# Reshaping a nanobody against a helical target

A lone tyrosine is the only aromatic residue in this largely helical site, set among leucines, isoleucines and polar side chains. The target is a TcdB toxin N-terminal helical domain-containing protein from Escherichia coli, and the binder is a nanobody.

Target sequence: MSPKDKKLIKILKDEIRTYISLPEKNSRKGIESLKNQASILEKLRADVSPVVQDNISEIISSLHSEYKSLKVEIDKKFM

Starting nanobody: QVQLVESGGGLVQAGGSLRLSCAASGIIFSTAVTAWYRQDPGKQRALVARIERIGSTKYDDSVKGRFTISRDNAKNTVHLQMNSLKPEDTAVYYCNALDLLEIFSYWGQGTQVTVSS

All structures and binding effects here are predictions, not measurements, and they may be mistaken. Numbering runs sequentially along each chain rather than following an antibody scheme. Every swap is made in the nanobody, and each design is compared with the parent, the best design up to that point.

## 1. What does R53N do in CDR2?

The design is predicted to bind much worse. The parent's R53 lies against the target's Y19 and E66, forms a salt bridge with E66 and hydrogen-bonds to Q37. Short, neutral asparagine probably cannot replace that reach and charge, and no reliable binding pose emerges.

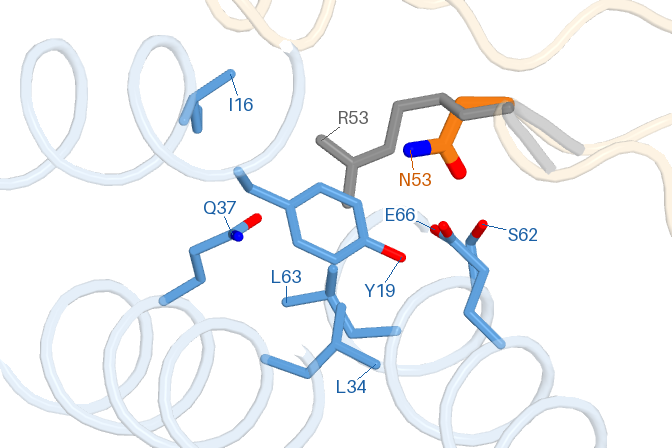
R53N overlaid on the parent's pose near Y19, Q37 and E66, with the old side chain gray, the new one orange and target residues blue. The close-ups each come from a single predicted structure, whose polar contacts are dashed; some don't hold up in repeat predictions, and the text doesn't count them.

## 2. How do I54K and I103T fare together?

They are predicted to destabilize the complex severely. In the parent, I54 of CDR2 rests on the target's E66 and L70, while I103 of CDR3 meets L12 and I59 and hydrogen-bonds through its backbone to N55. Both swaps put polar groups at nonpolar contacts, so either could explain why the design finds no dependable pose.

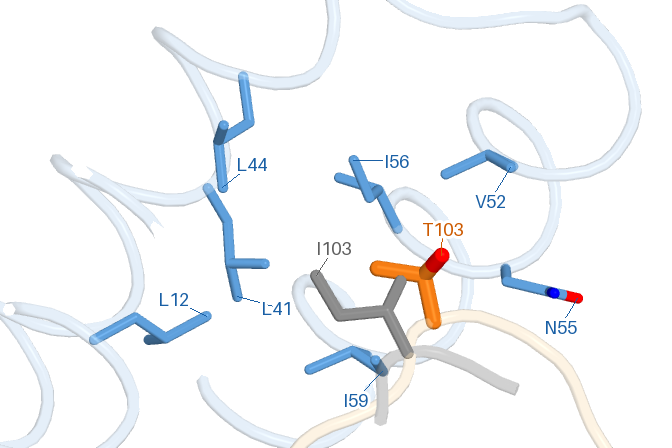
I103T overlaid on the parent's pose, among target residues L12, L41, N55 and I59.

## 3. What happens with L98I in CDR3?

This swap is predicted to impair binding greatly. L98 sits against the target's E58 and I59, whereas the isoleucine design cannot be placed with confidence. The two residues are isomers, which points to shape: branching next to the backbone may fit poorly here.

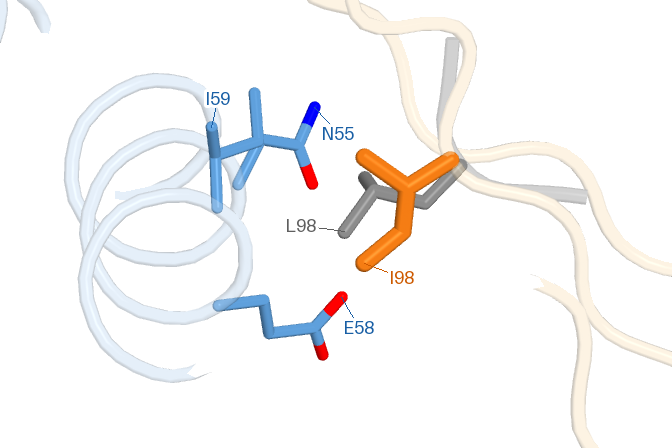
L98I beside target residues N55, E58 and I59.

## 4. What about I54V with I103L?

The pair is predicted to bind far worse. V54 still meets the target's E66 and L70. L103 keeps the contact with L12 and the backbone bond to N55, but loses I59. That gap is a plausible cause, although the smaller valine may contribute.

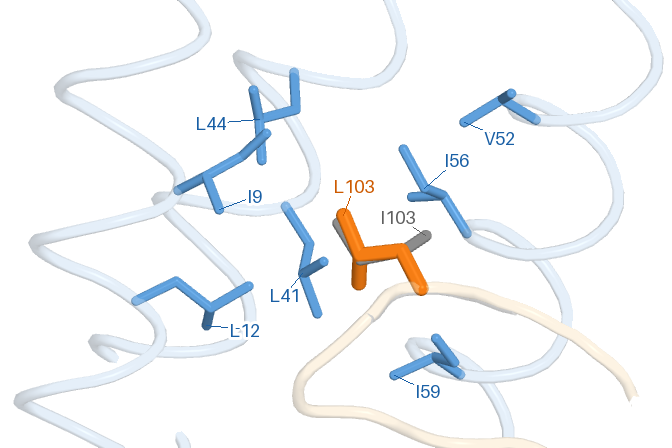
I103L among target residues L12, L41, I56 and I59.

## 5. What follows from T31S in CDR1 and S56A in CDR2?

Together they are predicted to impair binding. T31 leans on the target's I20, which serine, lacking the methyl group, only grazes. Nanobody position 56 brushes the target's S69 before and after. The missing methyl is the likelier explanation, but it is not tested alone.

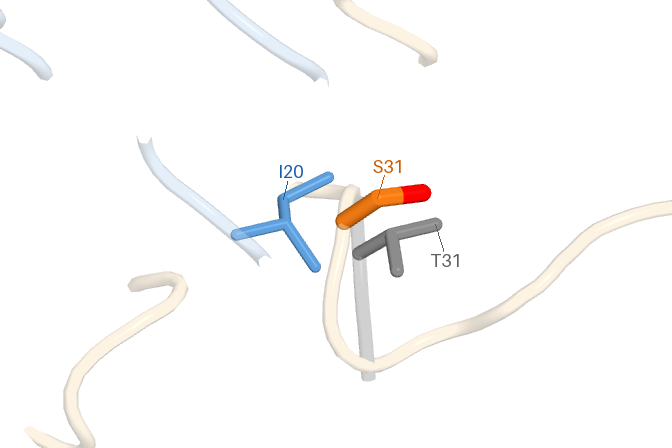
T31S next to target residue I20.

## 6. How does D99N affect the complex?

The swap is predicted to destabilize it strongly. Either side chain at this CDR3 position hardly reaches the target's I59, yet the nanobody's E102 loses its salt bridge to the target's K13. The aspartate may help hold the loop in shape, though the contacts do not show how.

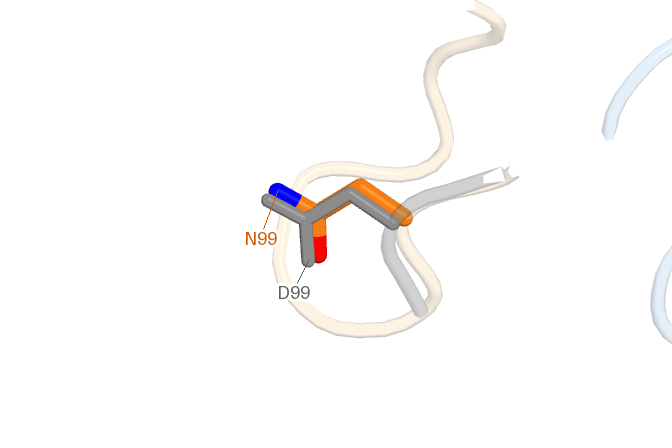
D99N, with no target residue close enough to be drawn.

## 7. What comes of pairing S30D with S105N?

The design is predicted to bind better and becomes the parent. In CDR3, S105 only skims the target's N55, while the longer N105 hydrogen-bonds to E58. In CDR1, D30 makes a faint new contact with the target's I20, and neighbouring T31 settles against I16. The added hydrogen bond is an appealing explanation, but the credit belongs to the pair.

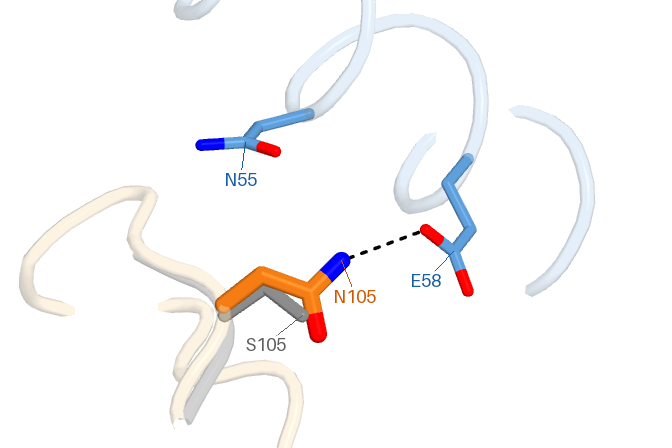
S105N beside target residues N55 and E58.

## 8. How does the parent respond to I54P and E102R?

This combination is predicted to bind worse. P54 retains the target's E66 but gives up L70. E102 pairs with the target's K13, whereas R102, now positive like that lysine, makes no lasting contact. Either loss could account for the result.

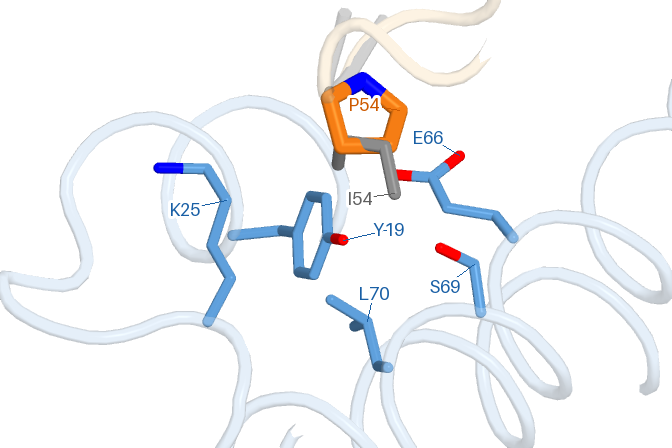
I54P near target residues Y19, E66 and L70.

## 9. What does I103P do?

Proline here is predicted to impair binding drastically, and no trustworthy pose remains. This parent's I103 nestles against the target's L12, I56 and I59, with its backbone bonded to N55. Proline has less reach, constrains the loop and lacks a backbone NH, any of which could disrupt that arrangement.

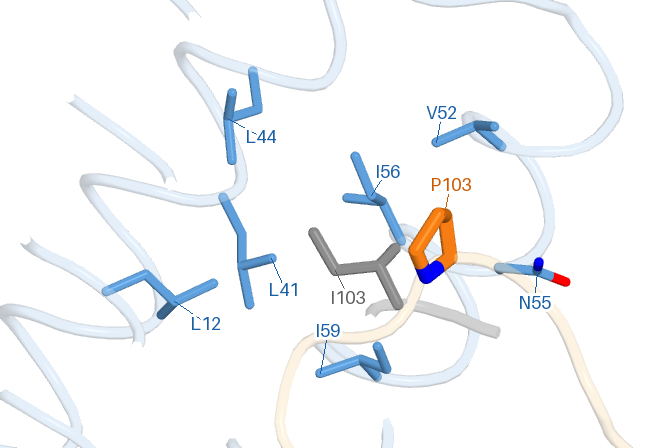
I103P overlaid on the parent's pose, near target residues L12, N55, I56 and I59.

## 10. What is the effect of E52N with F104L?

Binding is predicted to stay about the same, so the parent is kept. The nanobody's E52 presses on and hydrogen-bonds to the target's S62, while N52 only brushes S62, S65 and E66. A new hydrogen bond from the nanobody's S56 to the target's S69 may compensate. Position 104 stays at the fringe of the target's N55.

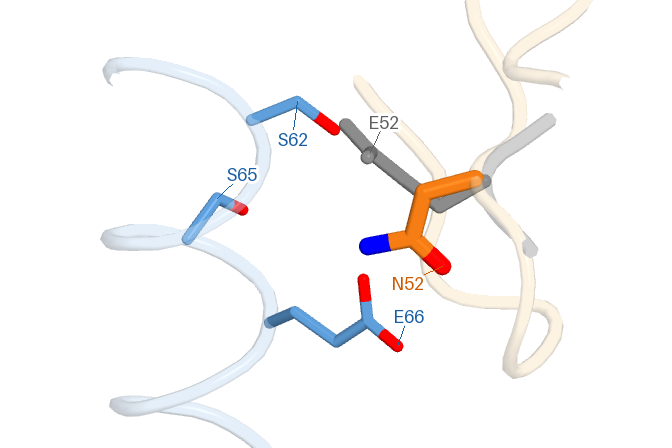
E52N facing target residues S62, S65 and E66.

## 11. Where do D30T and T31H lead?

This CDR1 pair is predicted to leave binding essentially unchanged and is not carried forward. Position 30 still grazes the target's I20, and H31 rests on I20 where T31 rests on I16. A salt bridge from the nanobody's R50 to the target's E58 also disappears. This edge of the interface seems to allow more than one arrangement.

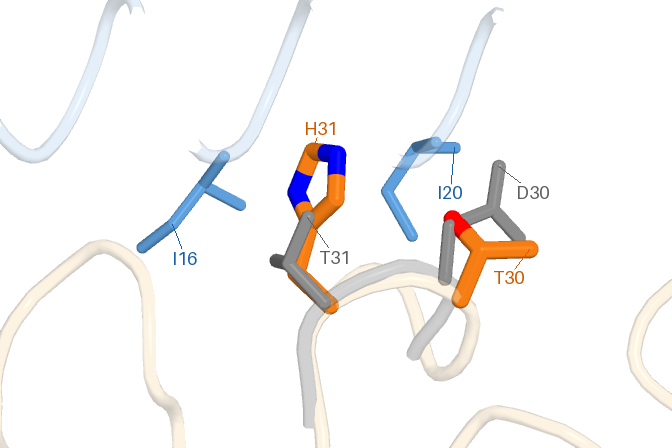
T31H and D30T beside target residues I16 and I20.

## 12. How about T31L with L100Q?

The design is predicted to bind much worse and has no convincing pose. In the parent, T31 touches the target's I16 and L100 of CDR3 touches I59. Glutamine's long polar side chain may be awkward there, or leucine may suit position 31 badly. The pairing cannot separate these possibilities.

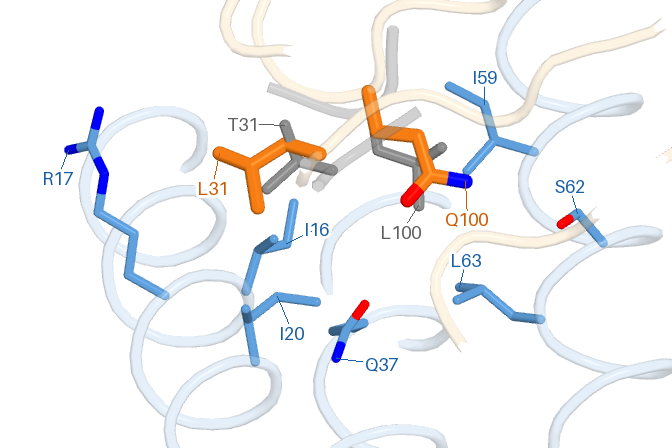
L100Q and T31L near target residues I16, I20, I59 and L63.

## 13. What changes with R53I?

Isoleucine is predicted to destabilize the complex greatly, leaving its geometry uncertain. It offers a nonpolar surface, but cannot reproduce arginine's hydrogen bond to the target's Q37 or salt bridge to E66. Taken with R53N, this suggests that the position needs length and positive charge.

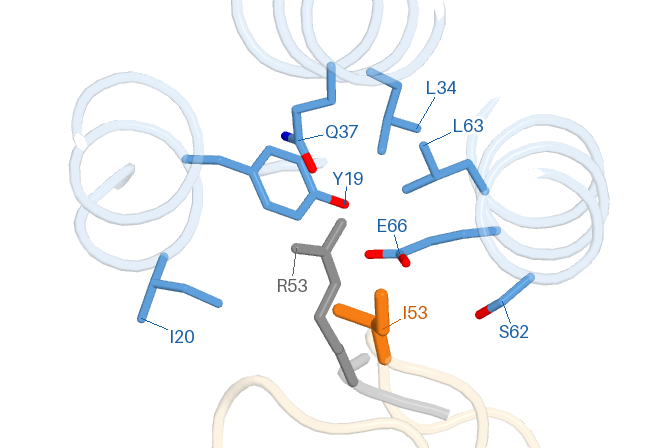
R53I overlaid on the parent's pose, near target residues Y19, Q37 and E66.

## 14. What do L98Y and I103L do together?

They are predicted to impair binding severely, with no reliable pose. The parent's L98 and I103 both bear on the target's I59, so this patch is altered twice. Tyrosine may be too bulky, and I103L also appears in design 4, but neither swap is isolated.

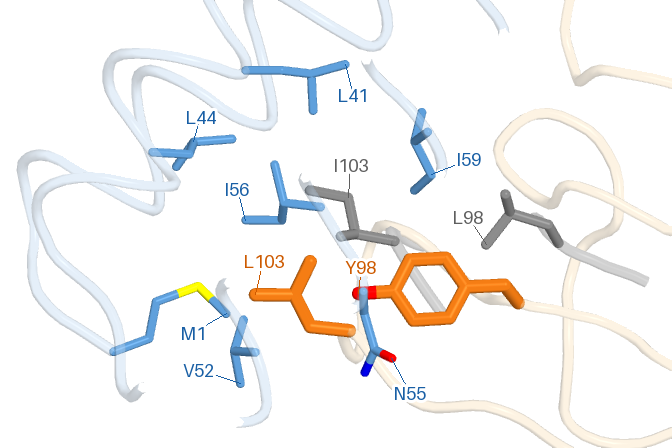
I103L and L98Y near target residues L41, N55, I56 and I59.

## 15. What is the result of I103K?

The lysine design is predicted to bind far worse and cannot be positioned confidently. I103 fits against the target's L12, I56 and I59. Those hydrocarbon side chains offer a charge no partner, so burying lysine among them is probably costly.

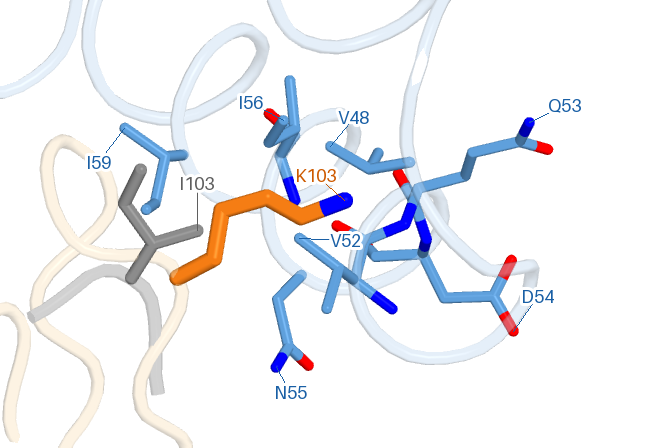
I103K overlaid on the parent's pose, near target residues V52, N55, I56 and I59.

## 16. How does L101I play out in CDR3?

It is predicted to bind worse. Both isomers lie against the target's K13 and I16, and the nanobody's N105 even gains a hydrogen bond to the target's N55. The contacts do not explain the decline, though a subtler difference in fit might.

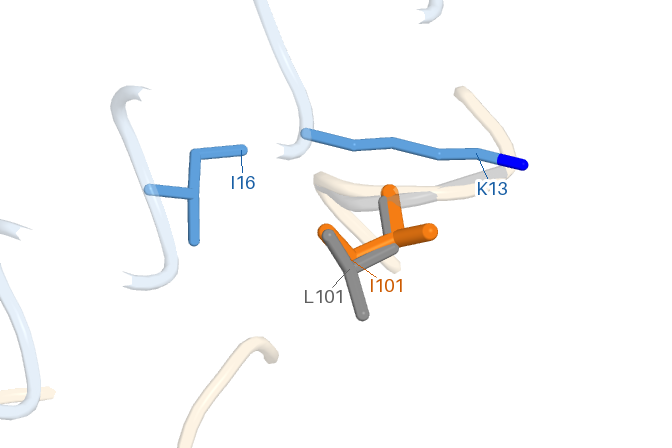
L101I against target residues K13 and I16.

## 17. What does L100T bring?

Threonine is predicted to stabilize the complex, and this design becomes the parent. T100 keeps leucine's contact with the target's I59, while the nanobody's I54 gains one with Y19. A compact side chain may let the loops seat more closely, which is also consistent with the result for the longer glutamine in design 12.

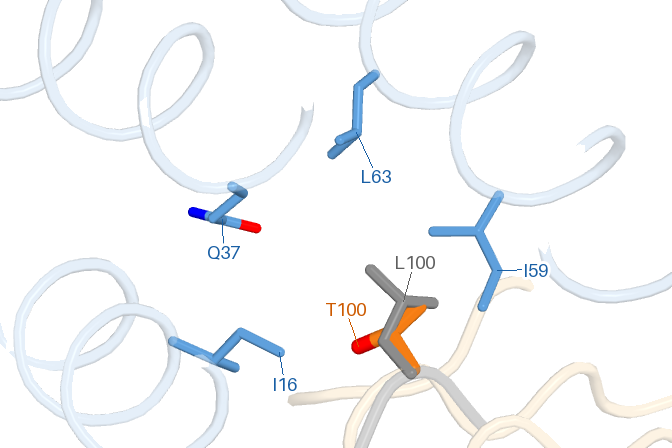
L100T among target residues I16, Q37, I59 and L63.

## 18. What happens when T34M joins F104S?

The pair is predicted to improve binding, and both swaps are carried forward. Position 34 in CDR1 stays clear of the target, and position 104 only skims the target's N55 either way, so the effect appears indirect. The nanobody's E52 now leans on the target's S65, losing its bond to S62 and its close approach to the like-charged E66. The nanobody's T31 also leaves the target's I20. Reduced repulsion may help, but neither swap can be singled out.

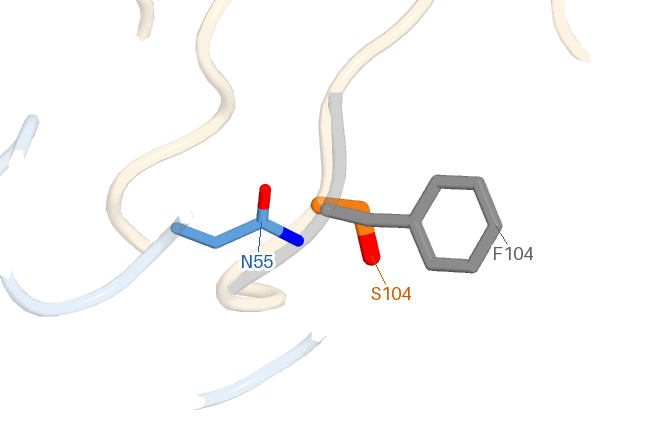
F104S beside target residue N55.

## 19. How do L98M and S104A compare with the parent?

They are predicted to make little difference to binding, and the parent stays. Flexible M98 preserves the contacts with the target's E58 and I59 and adds N55, which position 104 still only grazes. The nanobody's E52 moves back near the target's E66, so repulsion may offset the extra packing.

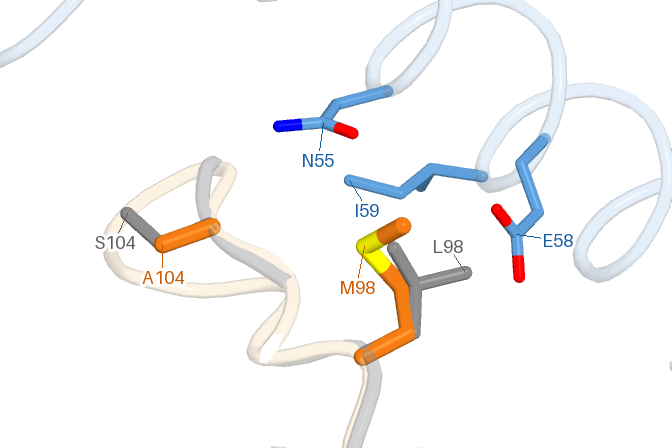
L98M and S104A near target residues N55, E58 and I59.

## The resulting nanobody

Design 18 is the best overall, carrying S30D, T34M, L100T, F104S and S105N. It is predicted to bind much better than the starting nanobody, with a confidently modelled interface.

Final sequence: QVQLVESGGGLVQAGGSLRLSCAASGIIFDTAVMAWYRQDPGKQRALVARIERIGSTKYDDSVKGRFTISRDNAKNTVHLQMNSLKPEDTAVYYCNALDTLEISNYWGQGTQVTVSS

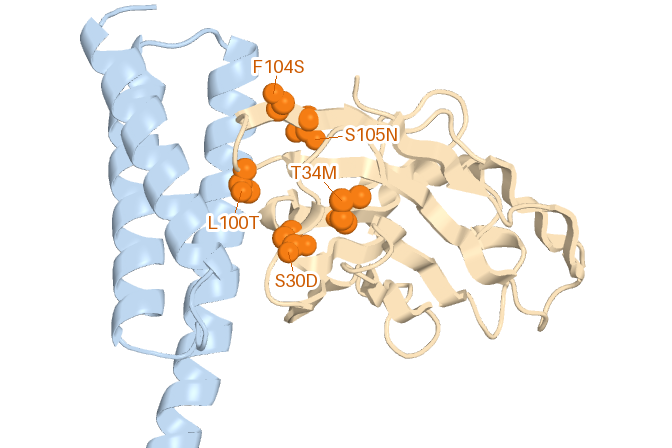
The whole final complex, with the target pale blue, the nanobody pale orange and side chains that differ from the start as orange spheres.

## What this target wants from a binder

The predictions favor two anchors. In CDR2, R53 supplies a long, positive side chain for the target's Y19, Q37 and E66, supported by I54 against E66 and L70. In CDR3, I103 fits the target's nonpolar L12, L41 and I59 while its backbone bonds to N55.

Around the target's I59, they favor leucine or methionine at nanobody position 98 and compact threonine at 100. L101 and acidic E102 suit the target's K13, with L101 also covering I16, and D99 seems to support the loop indirectly. N105 offers hydrogen bonds to the target's N55 and E58. Nanobody positions 30, 52 and 104 appear more tolerant, and 31 accepts threonine or histidine, though that evidence comes from paired swaps.

The predictions argue against shortening and neutralizing R53, putting lysine or proline at 103, or removing the charge of D99. They also warn against treating leucine and isoleucine as interchangeable: at 98 and 101, that change alone is predicted to impair binding.